Designing a nanobody against a Nocardioides winged helix protein

The target is a winged helix-turn-helix domain-containing protein from Nocardioides, possibly just one domain of it: MDGVDPFDGHVWTLASGGDGILEVNAVRFDPATCRVWVDLEERPRLPPKQARMLGYLMANAGRVVSREELMLRVWRHRTWTSTKTVDVHVQWLRRSLGDTAEPRRFLTTVWGRGYRFELGTAPTTATAP

The starting nanobody, numbered sequentially along its chain: QVQLQESGGGLVQAGGSLRLSCAASGTLDDFLLIGWYRQAPGKERELVAGILLNGRANYADSVKSRFTISRDNAKNTVYLQMNSLKPEDTAVYYCAALDVFTLRFDYWGQGTQVTVSS

All structures and outcomes here are computed predictions, and none has been tested by experiment.

Is binding better after Asn54→Trp in the binder's CDR2? No, it is predicted to be far worse. Asn54 sits against the target's Ala59 and Asn60 and hydrogen-bonds to the backbones of Ala59 and Ala61. With tryptophan, the nanobody cannot be placed reliably. A large ring probably cannot reproduce this close polar fit, so the starting design stays.

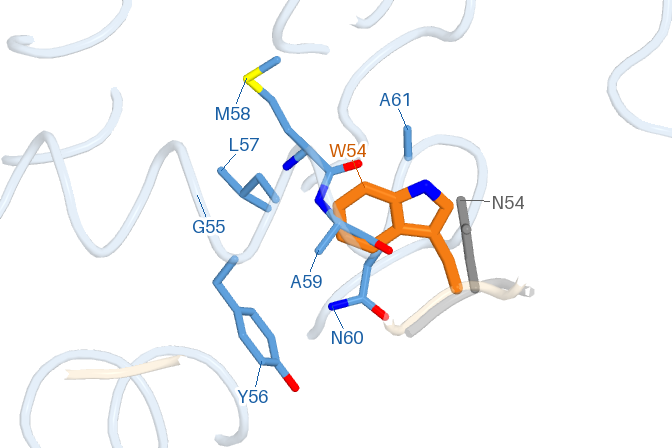
Asn54→Trp overlaid on the earlier pose near target Ala59, Asn60 and Ala61, with the old side chain gray, the new one orange and the target blue. In every panel, a dashed line is a polar contact in that particular model; the text follows the consensus of the predictions, so the two can differ.

Are Leu32→Arg in CDR1, with Gly50→Leu and Leu52→Met in CDR2, likely to strengthen binding? No, they are predicted to weaken it greatly. The binder's Leu32 lies against Gly55, Tyr56 and Ala59 on a target helix, Leu52 touches the target's Trp12 and Ala59, and Gly50 grazes Trp12. The variant has no dependable binding position. A charge on that nonpolar helix face could be costly, but the substitutions' effects cannot be separated.

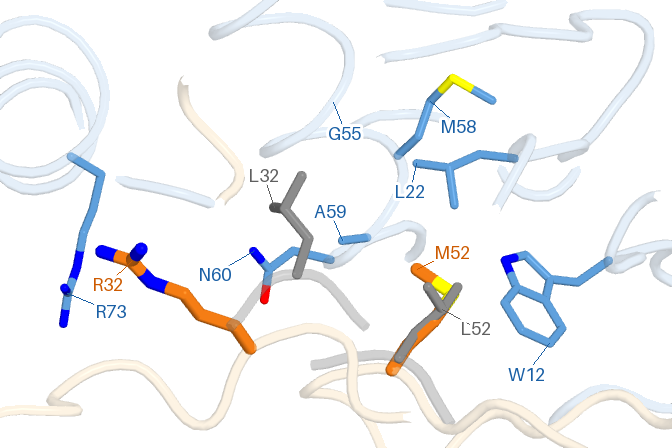
Leu52→Met and Leu32→Arg overlaid on the earlier pose, near target Trp12, Gly55 and Ala59.

Is it true that Phe105→Trp in CDR3 would favor binding? True, according to the prediction. Phenylalanine rests against Asp19 and Gly20 in a target loop, whereas tryptophan only brushes them, so the contacts do not explain the gain. Trp105 is carried forward in the best design so far.

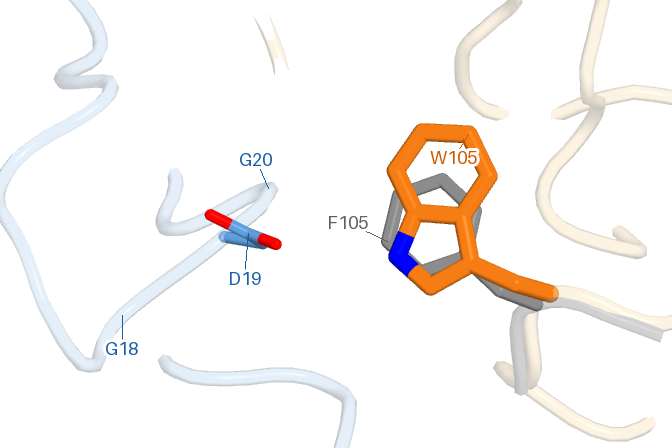
Phe105→Trp beside target Gly18, Asp19 and Gly20.

Are Gly50→Asp, Ala57→Tyr and Asn58→Ala, all in CDR2, bad news for binding? Yes, predicted binding suffers badly. The binder's Gly50 and Ala57 skim the target's Trp12, while Asn58 leans on it and hydrogen-bonds to its backbone. Afterward, no trustworthy complex emerges. Losing that bond or crowding Trp12 could be responsible, though no substitution is tested alone.

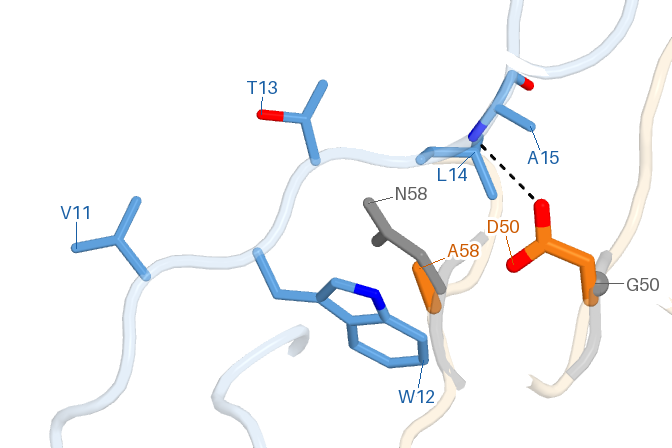
Asn58→Ala and Gly50→Asp near target Trp12 and Leu14.

What do Asp29→Thr and Asp30→Phe in CDR1, with Ala57→Val in CDR2, do to affinity? They lower predicted affinity sharply. The binder's Thr29 hydrogen-bonds to the target's Arg73, which Asp29 only grazed. However, Asp30's salt bridge to Arg73 disappears, and Phe30 finds no lasting partner. Val57, like alanine, hardly reaches the target's Trp12. Giving up both negative charges near an arginine may be the cost, but that remains an inference.

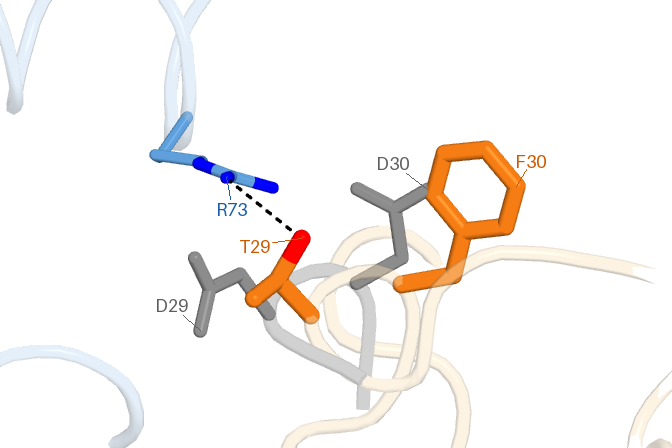
Asp29→Thr and Asp30→Phe beside target Arg73.

Is binding better after Leu33→Ile in CDR1? Better, yes, as modelled. Leucine contacts the target's Trp12 and Gly20; isoleucine keeps both and also reaches Leu22 on a target strand. The two side chains are the same size, so branching closer to the backbone seems to suit this hydrophobic patch. Ile33 joins Trp105 in the best design so far.

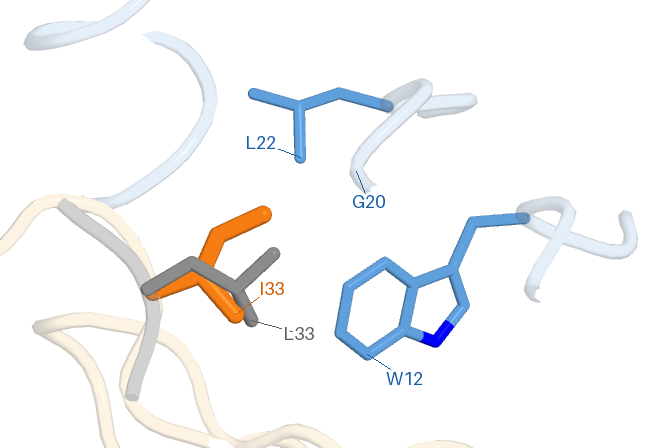
Leu33→Ile with target Trp12, Gly20 and Leu22.

Are Leu32→Ile and Ile33→Val in CDR1, with Val100→Ala in CDR3, likely to strengthen binding? No, they are expected to weaken it a great deal. The binder's Ile32 keeps the target's Gly55 and Ala59 and adds Tyr56. But Val33 holds only Trp12, losing Gly20 and Leu22, and Ala100 gives up valine's contact with Tyr56 for a faint touch on Arg52. The shorter side chains plausibly leave gaps, although their individual costs are unknown.

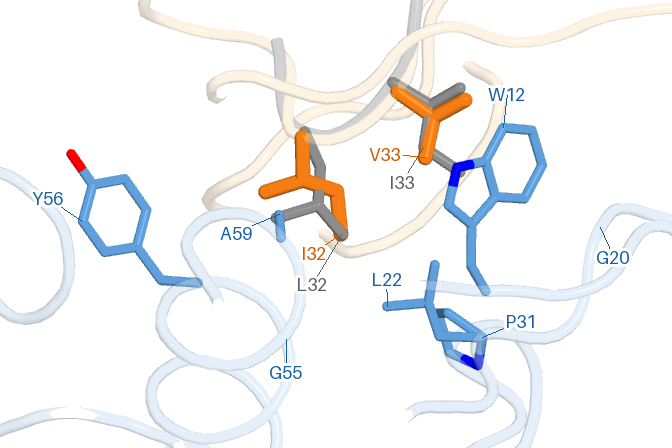
Leu32→Ile and Ile33→Val near target Trp12, Leu22, Gly55, Tyr56 and Ala59.

Is it true that Leu103→Val in CDR3 would favor binding? False; it is predicted to disfavor binding strongly. Leu103 nestles between the target's loop residue Pro31 and its helix residues Ala51 and Arg52. With valine, the nanobody's placement becomes uncertain. Valine is also hydrophobic, which suggests that leucine's reach and shape matter here.

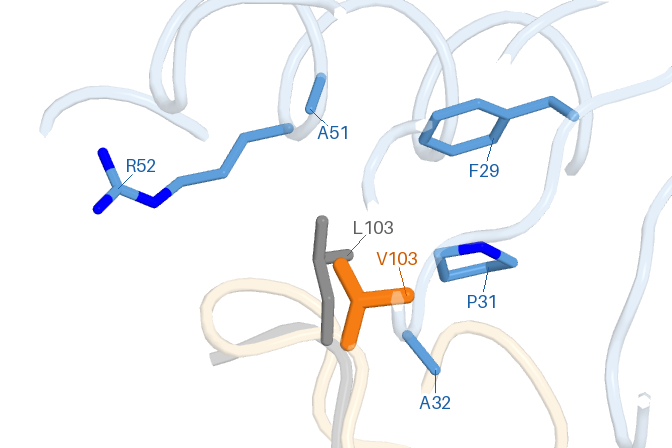
Leu103→Val overlaid on the earlier pose, near target Pro31, Ala51 and Arg52.

Is Leu52→Gln in CDR2 bad news for binding? Yes, modelled binding falls steeply. In the best design so far, Leu52 spans the target's Trp12, Leu22 and Ala59, and glutamine retains only Ala59. A polar amide is probably a poor match for these nonpolar neighbors.

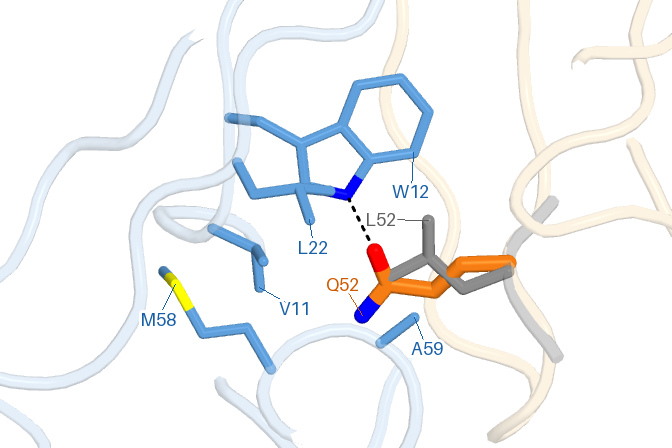
Leu52→Gln with target Trp12, Leu22 and Ala59.

What does Asn54→Ile in CDR2 do to affinity? It lowers predicted affinity. Isoleucine touches the target's Asn60 and Arg63, but the hydrogen bonds to Ala59 and Ala61 are gone. The binder's Leu53 also loses Ala59 and Asn60, and Ile33 loses Trp12, while Leu52 picks up Val11. Asparagine's bonding may therefore help seat the surrounding residues too.

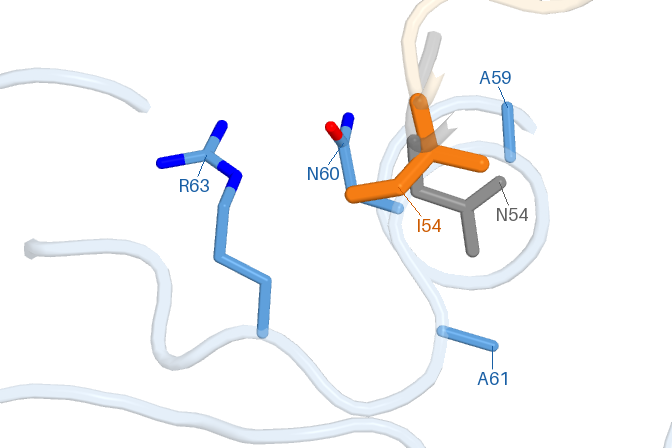
Asn54→Ile near target Ala59, Asn60, Ala61 and Arg63.

Is binding better after Leu52→Ala in CDR2? No, it is computed to be worse. Alanine trades leucine's contacts with the target's Trp12, Leu22 and Ala59 for one with Val11. Elsewhere, the binder's Ile33 loses Gly20, while Leu32 gains Tyr56 and Arg56 gains Val11. The drop is smaller than with glutamine, hinting that an underfilled hydrophobic patch costs less than a polar group inside it.

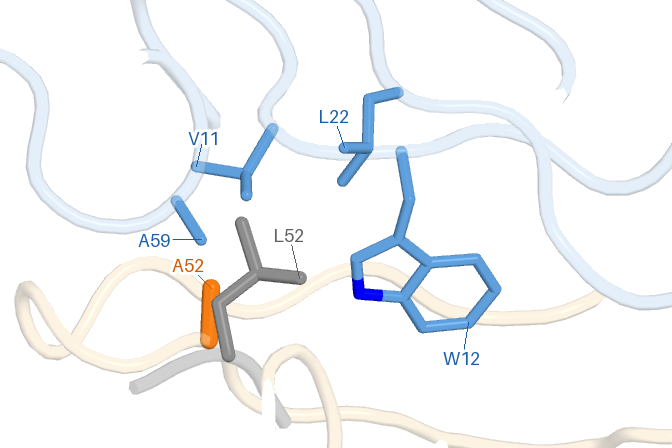
Leu52→Ala with target Val11, Trp12, Leu22 and Ala59.

Is Asn54→Trp likely to strengthen binding now that the binder carries Ile33 and Trp105? No, it is again predicted to weaken it severely. Asn54 still bonds to the backbones of the target's Ala59 and Ala61, and the tryptophan variant again has no reliable placement. Gains elsewhere apparently do not make this position more tolerant.

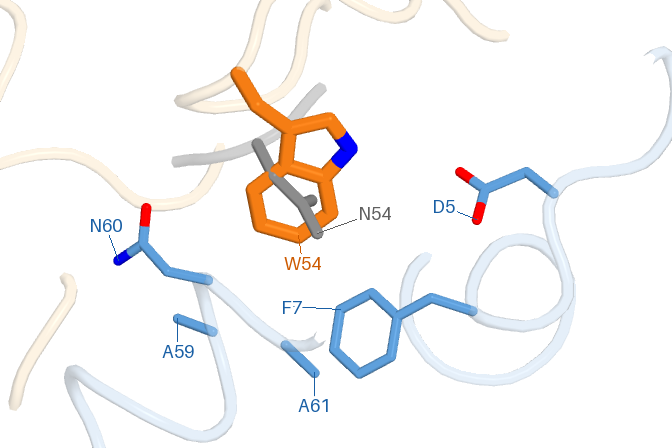
Asn54→Trp near target Phe7, Ala59, Asn60 and Ala61.

Is it true that Arg56→Gln and Tyr59→Phe in CDR2, with Leu98→Gln in CDR3, would favor binding? False; predicted binding is about the same. The binder's Arg56 touches the target's Phe7, whereas Gln56 lies against His10 and hydrogen-bonds with Gly9, Val11 and Trp12. Binder positions 59 and 98 stay at the fringe, near the target's Leu14 and Pro31 respectively. Meanwhile, the binder's Leu32 loses Gly55 and Ala59, and Leu53 loses Asn60. Gains on the target loop may be offset by losses on the helix, and the substitutions are not kept.

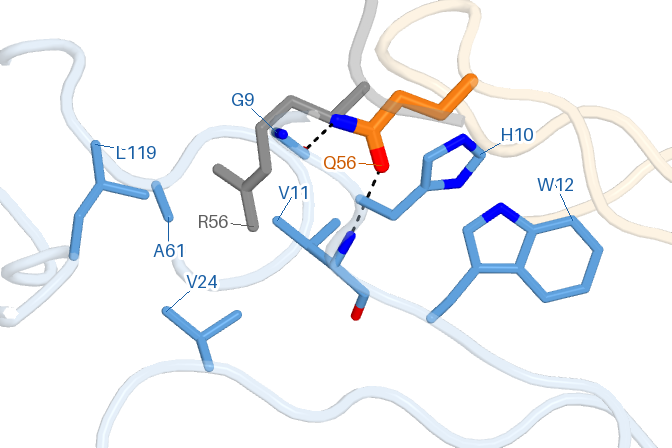
Arg56→Gln beside target Gly9, His10, Val11 and Trp12.

Is Leu98→Phe in CDR3 bad news for binding? Yes, binding is predicted to suffer heavily. Leucine only grazes the target's Pro31, while phenylalanine presses against both Pro31 and Asp19. Yet the neighboring binder residue, Asp99, loses its salt bridge to the target's Arg76. The ring may push CDR3 out of place, a reminder that more contact need not mean a better fit.

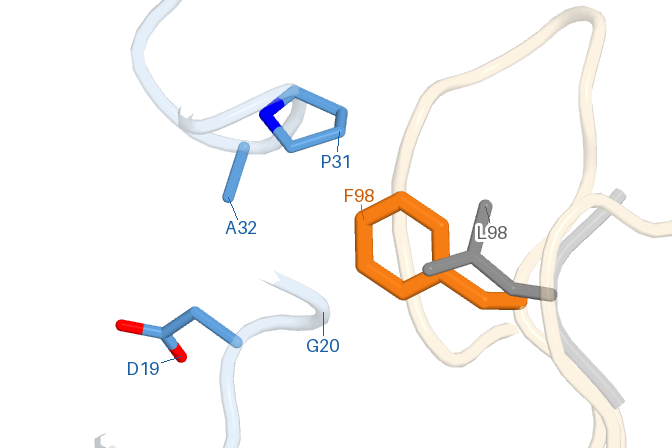
Leu98→Phe near target Asp19, Gly20 and Pro31.

What does Asn54→Glu in CDR2 do to affinity? It lowers expected affinity drastically. In place of asparagine's snug fit against the target's Ala59, Asn60 and Ala61, there is no well-defined complex. Glutamate is polar, but it is longer and charged, and its side chain cannot donate a hydrogen bond. Tryptophan, isoleucine and glutamate all point to a need for asparagine's compact amide.

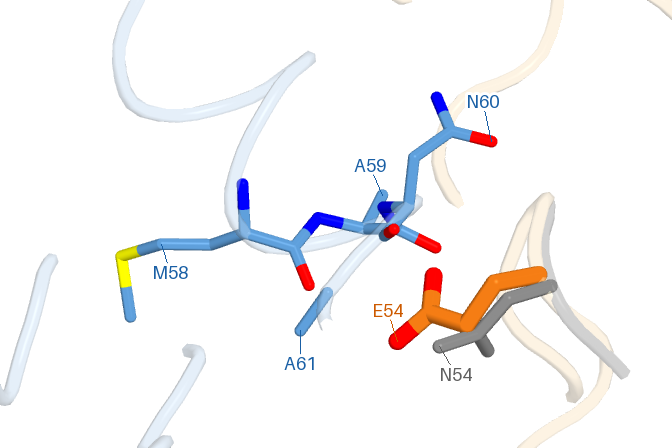
Asn54→Glu overlaid on the earlier pose, near target Ala59, Asn60 and Ala61.

Is binding better after Leu98→Ile in CDR3? Not better; the prediction is essentially unchanged. A light touch on the target's Pro31 becomes a light touch on Gly20. The binder's Leu47 gains Trp12 and Leu52 gains Val11, while Ile33 loses Trp12. Position 98 seems to accept side chains of about leucine's size, and Leu98 stays.

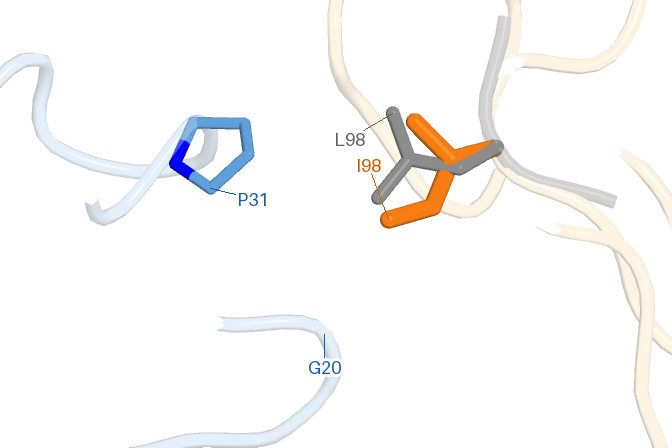
Leu98→Ile near target Gly20 and Pro31.

Are Asp30→Trp in CDR1, with Asp99→Tyr and Phe101→Ile in CDR3, likely to strengthen binding? Yes, the prediction improves. The binder's Trp30 replaces a salt bridge to the target's Arg73 with contacts across Leu72, Arg73 and Arg76. Tyr99 gives up the salt bridge to Arg76 and only brushes it. Ile101 keeps the backbone hydrogen bond to the target's Arg52 and the contact with Arg76, though it no longer rests against Arg52. The binder's Leu32 also gains Tyr56, and Arg104 bonds to the backbone of the target's Ala32.

Tryptophan's broad ring can lie along arginine side chains, which may compensate for the lost charges. Phe30 found no such hold earlier, but it came with different substitutions, including the loss of Asp29. No single substitution can be credited here, and all three enter the best design so far.

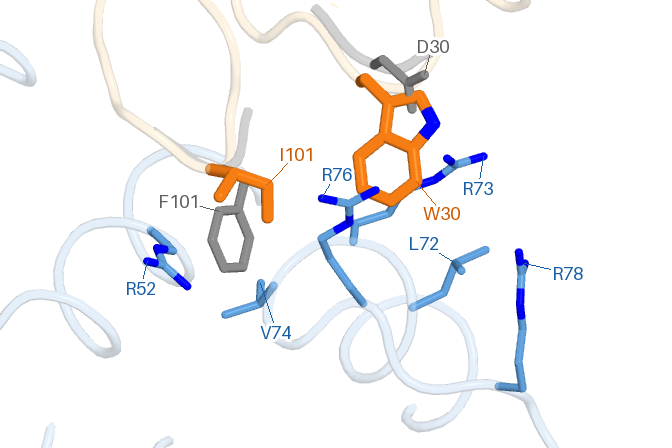
Phe101→Ile and Asp30→Trp with target Arg52, Leu72, Arg73 and Arg76.

Is it true that Leu32→Tyr in CDR1 would favor binding? False; it is predicted to disfavor binding greatly. Leu32 fits against the target's Gly55, Tyr56 and Ala59, and with tyrosine no convincing placement is found. Small glycine and alanine residues let the helix come close, probably leaving too little room for a long aromatic side chain.

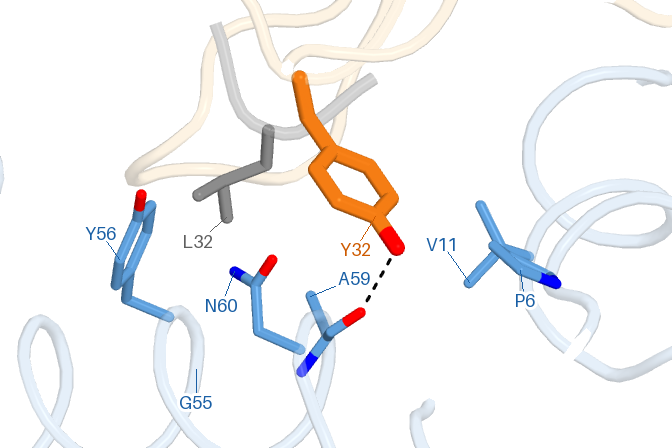
Leu32→Tyr near target Gly55, Tyr56 and Ala59.

The best design overall combines Asp30→Trp, Leu33→Ile, Asp99→Tyr, Phe101→Ile and Phe105→Trp. It is predicted to bind far better than the starting nanobody, with a confidently modelled interface.

Its sequence is: QVQLQESGGGLVQAGGSLRLSCAASGTLDWFLIIGWYRQAPGKERELVAGILLNGRANYADSVKSRFTISRDNAKNTVYLQMNSLKPEDTAVYYCAALYVITLRWDYWGQGTQVTVSS

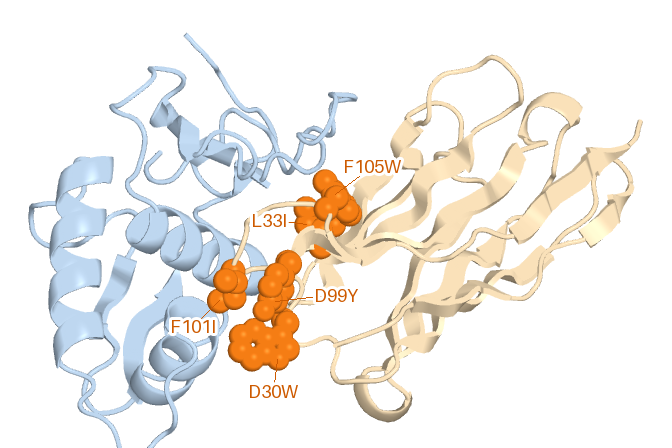
The final complex, with the target pale blue, the binder pale orange and the side chains that differ from the start as orange spheres.

Against this target, the predictions favor medium-sized aliphatic side chains at the heart of the interface. The binder's Leu32, Leu53 and Val100 cover the target helix around Tyr56, and Ile33 and Leu52 fill the patch formed by Trp12, Leu22 and Ala59. Leu103 reaches between the target's Pro31, Ala51 and Arg52. The clearest polar preference is the binder's Asn54, which bonds to the target backbone at Ala59 and Ala61.

Around the edge, the predictions favor tryptophan at binder position 105, for reasons the contacts do not reveal. They also favor Trp30, Tyr99 and Ile101 as a group near the target's Arg73 and Arg76, with the binder's Asp29 forming a salt bridge to Arg73. The substitutions they disfavor are aromatic rings at binder positions 32 and 98, a small or polar residue at 52, a shorter side chain at 103, and every tested replacement for Asn54.